Designing a minibinder for a Novosphingobium 2'-5' RNA ligase

The starting design is an 82-residue minibinder built around two helices, and it has no dependable position on its target, a 2'-5' RNA ligase from Novosphingobium. All structures here are computed rather than measured, so read every effect on binding as a prediction.

Target sequence: MTTARAPFLVLATLPAPLQARLDALRRAHYPVEHNRSPAHLTLFHAVPGMVAAELADLLAMLTGSMPPPRARFGGVVDLGSGTGVGVASPELADLRETIAERFHGLLSGGDAVPPRFHVTVQNKVERPRARALQRDLPVLWQPCDAQIPGIAIHRVVDGQWQPAGSWRFRGR

Starting binder: GKEELRRQIAEVERKMTVVEKAEAANYAERKKVDAENVATGGGSPEIAEKQKTLRTIKRKLLREYYILLDELIKLQAELAAA

Predicted complex (target, then binder):
């Protein structure tokens, strides 16, 4: 698939100290042979490539009009064969649903419904190993509050993330 | 054979380009009509009908795009296995 048709991965960006903490946890628990990205907070896994201009325009407008969403990073999300650190943010959820409504009918799979926000720190492990981390995570991860600095998008080409834009929240 | 699969892939890609261009044009027109709505204070039944028509066209373009994308993925998998 060419870059022009590759779907967009849409991420909330993370403050650098939090990114580093989550990356460390991911390095410790995500099998190295499958761990191909930094820790990340996904808003949409696959927005169709054909709406590139509309997506960019919408993200620029939203980030320009609102302050960084507040979020709490804590709790355990069971991913079946993996584990995530939970993310609670009513403001980010409202933002995500504004984007989802603009592209209603264009989103498929898990993107078509409101997600449980999380940052994956482990996946592609056997169920008992996933359960072990889920039991231990409340001790391993001290919950914290942070502001979401921005939104970034990537085209996903053959499993590789190609940067396609980023916007910082600048509103009030 | 591989040559026939490549021809089929090229034809699907051509059709996808047509849909992509049509969606870009639809978006440009939706922006224009939305700006007209703001400039006239909103509430115009004529502008609302234009907006509805353009959204209906967008949905049709989306459905066509997914059909073509699904076909492209199948053909690419067949070519890789050939």

Each step alters the parent sequence, meaning the best design so far. All substitutions are in the binder.

Step 1. With Glu13Ala in the first helix and Leu61Gln in the second, the binder is predicted to bind more weakly. One substitution removes a negative charge and the other makes a hydrophobic side chain polar. Neither design settles on the target, so contacts cannot explain the loss. The parent sequence stays.

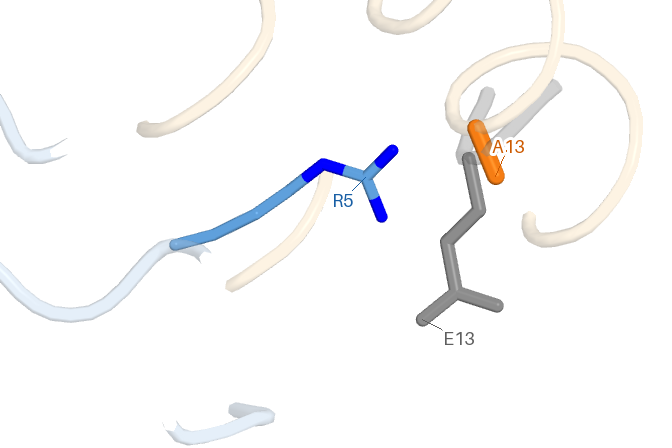
Glu13Ala near target Arg5, with the old side chain in gray, the new one in orange and target residues in blue. These views use one predicted model apiece and draw its polar contacts as dashes; some don't hold up in repeat predictions, and the text doesn't count them.

Step 2. Ile73Tyr, in the second helix, gives weaker predicted binding. A branched aliphatic side chain becomes a larger ring with a hydroxyl, but the binder's placement remains uncertain and offers no explanation. The substitution is dropped.

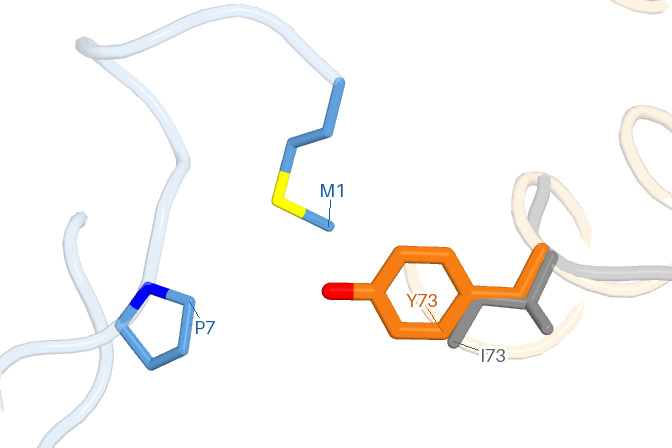
Ile73Tyr with target Met1 and Pro7.

Step 3. The variant carrying Tyr65Gln and Gln76Asn is predicted to bind more weakly. The second helix loses an aromatic ring and has an amide side chain shortened. With still no reliable interface to inspect, neither change can be singled out, and both are discarded.

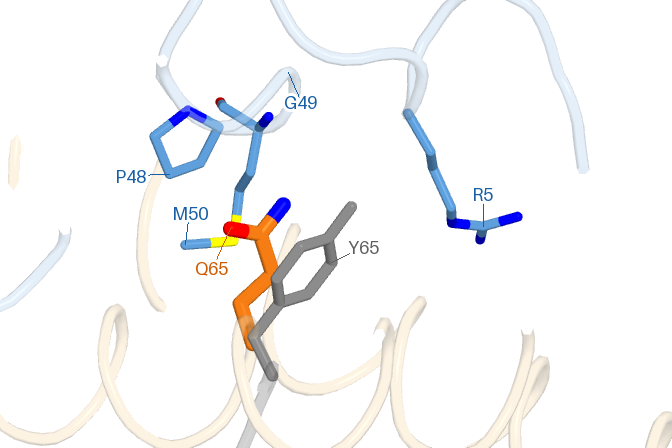
Tyr65Gln with target Arg5, Pro48, Gly49 and Met50.

Step 4. Leu62His together with Ile73Tyr is predicted to bind far more tightly. The binder now takes up a defined position. His62 lies against target Phe103 and Leu106 and hydrogen-bonds to the backbone of target His104, while Tyr73 only grazes target Pro7. Histidine offers a compact, flat ring with polar nitrogens, which plausibly suits a patch mixing hydrophobic side chains with exposed backbone. Since Ile73Tyr alone did not help, His62 is the likely source of the gain, though it may need Tyr73 as a partner. Both enter the parent sequence.

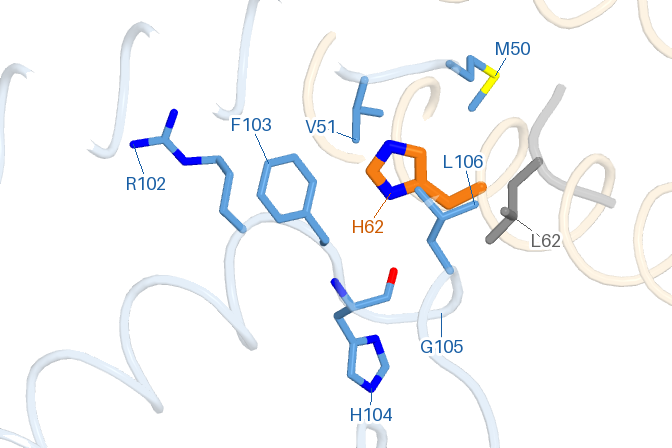
Leu62His with target residues including Phe103, His104, Gly105 and Leu106.

Step 5. Glu23Asp and Tyr27Phe, both in the first helix, leave predicted binding about the same. Asp23, like the glutamate, rests on target Met50 near the like charge of target Glu54. Phe27 keeps the ring against target Ala53 and Glu54, and touches target Asp57 in place of hydrogen-bonding to it. The His62 hydrogen bond also disappears. Apparently neither bond is essential, and the parent sequence is retained.

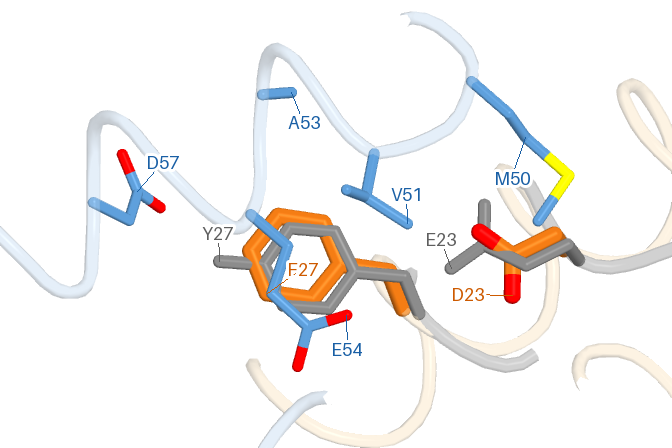
Tyr27Phe and Glu23Asp with target Met50, Val51, Ala53, Glu54 and Asp57.

Step 6. Combining Glu20Ser with Tyr66Glu makes predicted binding far weaker. In the parent sequence, Glu20 forms a salt bridge with target Arg5 and leans on target Met50, while Tyr66 covers target Leu106 and Ser108. Serine is short and uncharged, and glutamate is a poor cover for a leucine. Either change could explain why the binder no longer holds a clear position. Neither is kept.

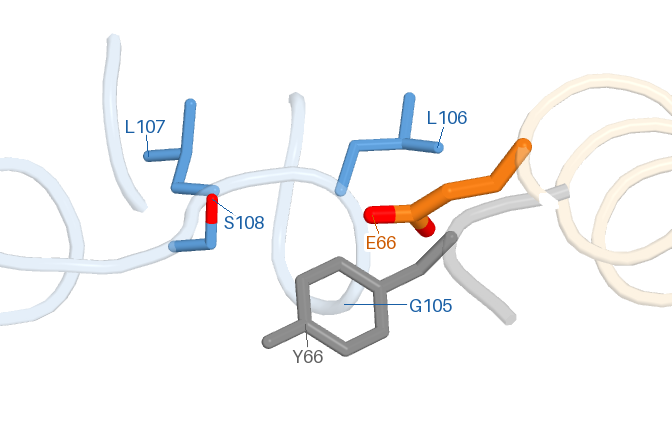
Tyr66Glu with target Gly105, Leu106, Leu107 and Ser108.

Step 7. With Arg59Asn and Gln76Glu in the second helix, the design is predicted to bind more tightly. Arg59 had a salt bridge with target Glu101, whereas Asn59 makes no lasting contact. Gln76 had no stable partner, and Glu76 just brushes target Met1. The His62 hydrogen bond is lost too. These contacts do not explain the gain, but they show that a design can give up a salt bridge and still improve. Both substitutions are carried forward.

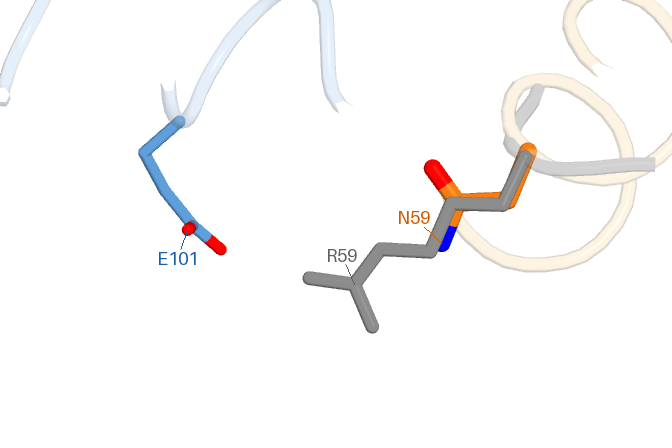
Arg59Asn with target Glu101.

Step 8. Arg30Val plus Lys58Glu is predicted to bind far more weakly. Arg30, in the first helix, pairs with target Glu54 despite lying near the positive target Arg102. Lys58, in the second, hydrogen-bonds to the backbone of that arginine. Valine cannot form the salt bridge, and glutamate cannot donate the hydrogen bond. The variant has no dependable placement, perhaps because both helices lose a polar anchor at once, and it is set aside.

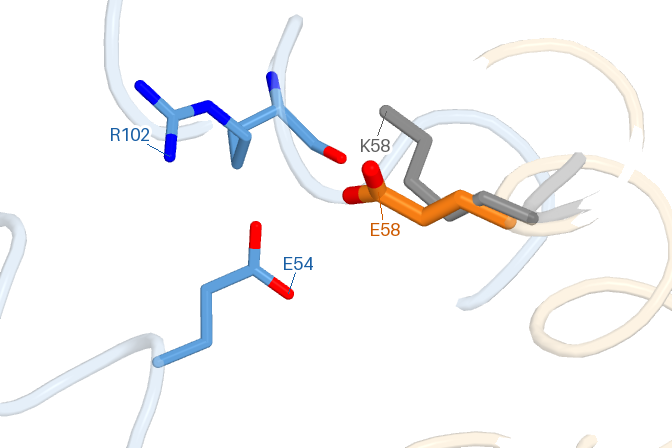
Lys58Glu with target Glu54 and Arg102, the variant laid onto the earlier design's pose.

Step 9. Glu13Gln and Arg30His together give far weaker predicted binding. Glu13 held target Arg5 through a salt bridge and a backbone hydrogen bond, and Arg30 paired with target Glu54. Glutamine is neutral, and histidine is shorter than arginine and mostly uncharged. The binder moves to a different position, where neither new residue keeps a contact. The charge pairs probably help locate the first helix, though this step cannot separate their roles. The parent sequence stands.

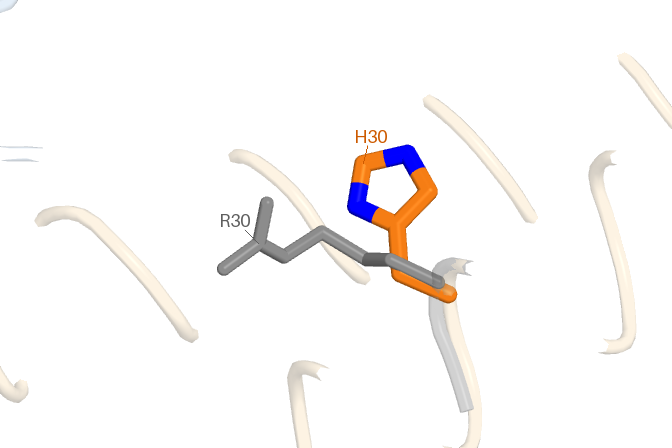
Arg30His, with the old binder laid onto the new pose and no target residue close enough to be drawn.

Step 10. Met16Ile, a single substitution in the first helix, is predicted to bind far more weakly. Both side chains lie against target Arg5, but with isoleucine, Glu13 loses its salt bridge and backbone hydrogen bond to that arginine, and binder Thr17 loses its hydrogen bond to it as well. Methionine is slender and flexible, while isoleucine branches next to the backbone and may keep the arginine from its partners. A conservative-looking change can therefore upset its neighbors. Met16 stays.

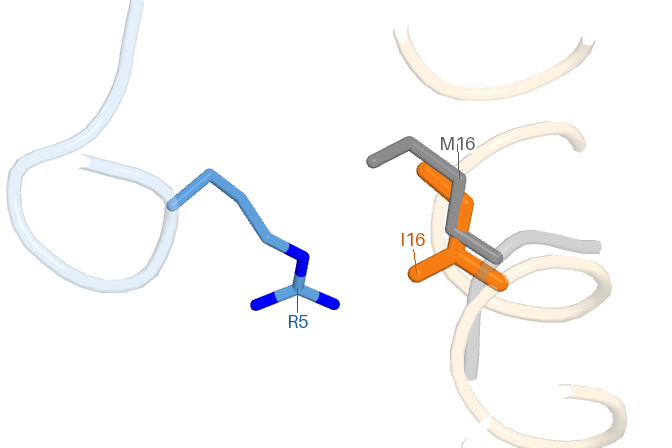
Met16Ile with target Arg5.

Step 11. Tyr66Trp, in the second helix, leads to tighter predicted binding. Tryptophan keeps the tyrosine's contacts with target Leu106 and Ser108 and extends over target Gly105, which binder His62 now touches too. Glycine has no side chain, so a broad ring can lie close to the backbone there. Fuller coverage of this helix end likely explains the gain. Trp66 joins the parent sequence.

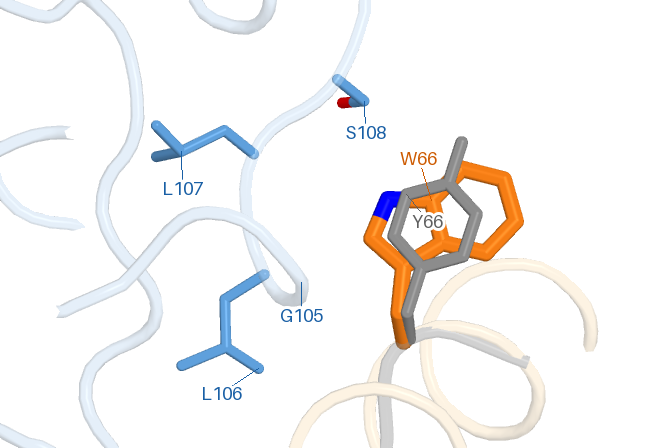
Tyr66Trp with target Gly105, Leu106, Leu107 and Ser108.

Step 12. When Lys58Glu is paired with His62Tyr, the design is predicted to bind far more weakly. Glu58 loses the hydrogen bond to the backbone of target Arg102 and puts a negative charge near target Glu54. Tyr62 retains the histidine's contacts with target Phe103, Gly105 and Leu106 and adds target Met50. Binder Trp66 gains a hydrogen bond to the Leu106 backbone, but binder Tyr65 and Leu69 come away from target Leu106 and Pro48, respectively. The charge reversal, shared with step 8, is a suspect, although the larger ring may also shift the helix. Both are rejected.

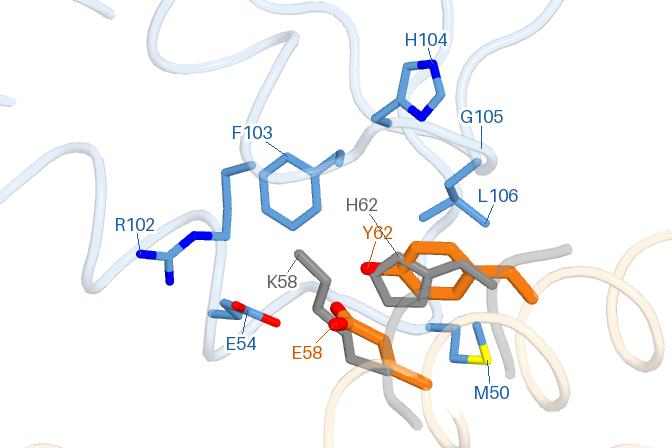
His62Tyr and Lys58Glu with target residues including Met50, Glu54, Arg102, Phe103 and Leu106.

Step 13. Glu23Asp with Tyr65Leu is predicted to bind more weakly. Tyr65 spans target Met50 and Leu106, which the smaller leucine scarcely reaches. Asp23 leaves Met50 while staying near target Glu54. Binder Leu69 picks up Met50, but Glu13 loses its backbone hydrogen bond to target Arg5, and Tyr27 parts from target Ala53. Because Glu23Asp was tolerated in step 5, the missing ring is the likelier cause. The parent sequence is unchanged.

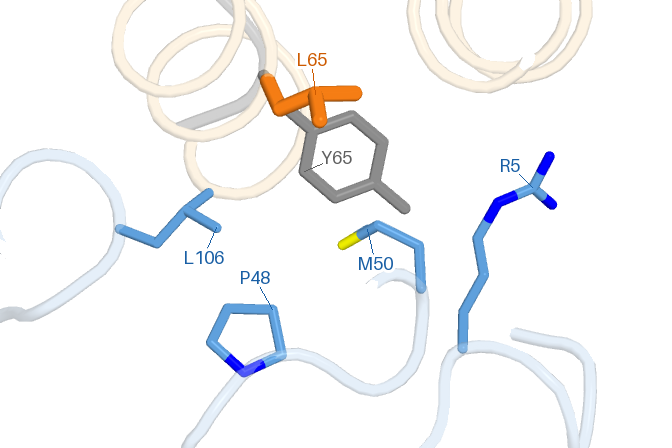
Tyr65Leu with target Arg5, Pro48, Met50 and Leu106.

Step 14. For Arg30Leu combined with His62Lys, predicted binding is far weaker. Leucine cannot replace the salt bridge to target Glu54, and lysine puts a flexible, charged chain where a ring covered target Phe103, Gly105 and Leu106. Either could account for the binder losing its defined position. Neither is carried forward.

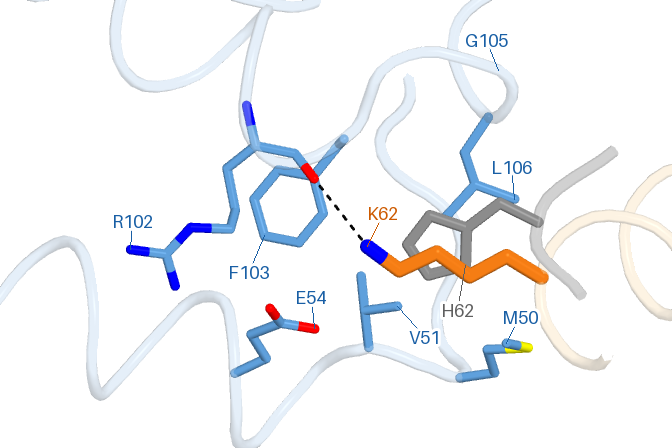
His62Lys with target residues including Glu54, Arg102, Phe103, Gly105 and Leu106.

Step 15. The design with Arg30Lys and Trp66Phe is predicted to bind more weakly. Lys30 remains near the like charge of target Arg102 but loses the salt bridge to target Glu54, suggesting that arginine's reach and shape matter as well as its charge. Phe66 still touches target Leu106 and Ser108, but both it and His62 lose target Gly105, undoing the coverage gained in step 11. Both changes may contribute, and both are dropped.

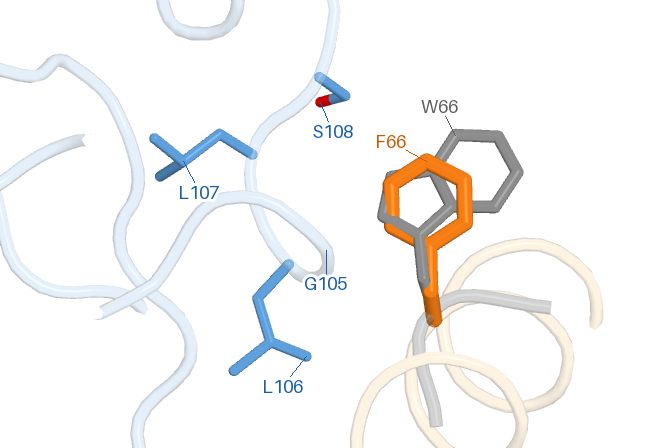
Trp66Phe with target Gly105, Leu106, Leu107 and Ser108.

Step 16. Glu23Asp and Lys31Asp make little difference to predicted binding. Asp23 keeps the glutamate's contact with target Met50 and its closeness to target Glu54. Lys31, in the first helix, only skims target Asp57, and Asp31 has no persistent contact, while binder Tyr27 gains packing against Asp57. Charge reversal is probably tolerated here because the lysine contributed so little. The parent sequence stays.

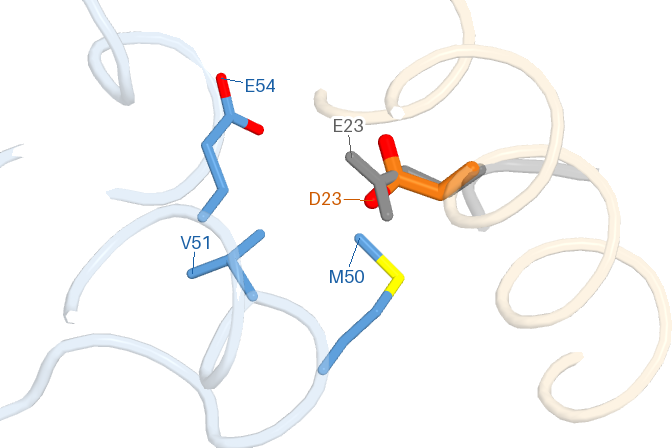
Glu23Asp with target Met50, Val51 and Glu54.

The best design overall comes from step 11 and carries Arg59Asn, Leu62His, Tyr66Trp, Ile73Tyr and Gln76Glu. It has a confidently modeled interface and is predicted to bind far more tightly than the starting design.

Final binder: GKEELRRQIAEVERKMTVVEKAEAANYAERKKVDAENVATGGGSPEIAEKQKTLRTIKNKLHREYWILLDELYKLEAELAAA

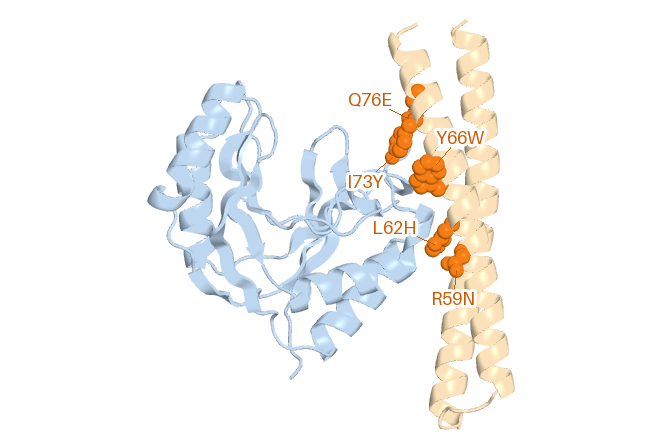
The whole final complex, with the target in pale blue, the binder in pale orange and side chains that differ from the start as orange spheres.

Against this target, the predictions favor rings on the binder's second helix: compact His62 on target Phe103, Gly105 and Leu106, broad Trp66 on Gly105, Leu106 and Ser108, and Tyr65 across Met50 and Leu106. Farther along, binder Leu69 meets target Pro48, while Tyr73 packs against target Met1 and Glu76 hydrogen-bonds to its backbone.

They also favor matched polar partners. Binder Glu13, Thr17 and Glu20 surround target Arg5, with unbranched Met16 alongside. Binder Arg30 pairs with target Glu54, and Lys58 donates a hydrogen bond to the backbone of target Arg102. Binder positions 23 and 31 appear more forgiving, and the ring at 27 seems not to need its hydroxyl.

The clearest thing to avoid is isoleucine at binder position 16. On the evidence of paired substitutions, the predictions also disfavor removing the acids at 13 and 20, replacing Arg30, putting an acid at 58, exchanging His62 for lysine or tyrosine, and placing smaller or charged side chains where the rings at 65 and 66 cover the target.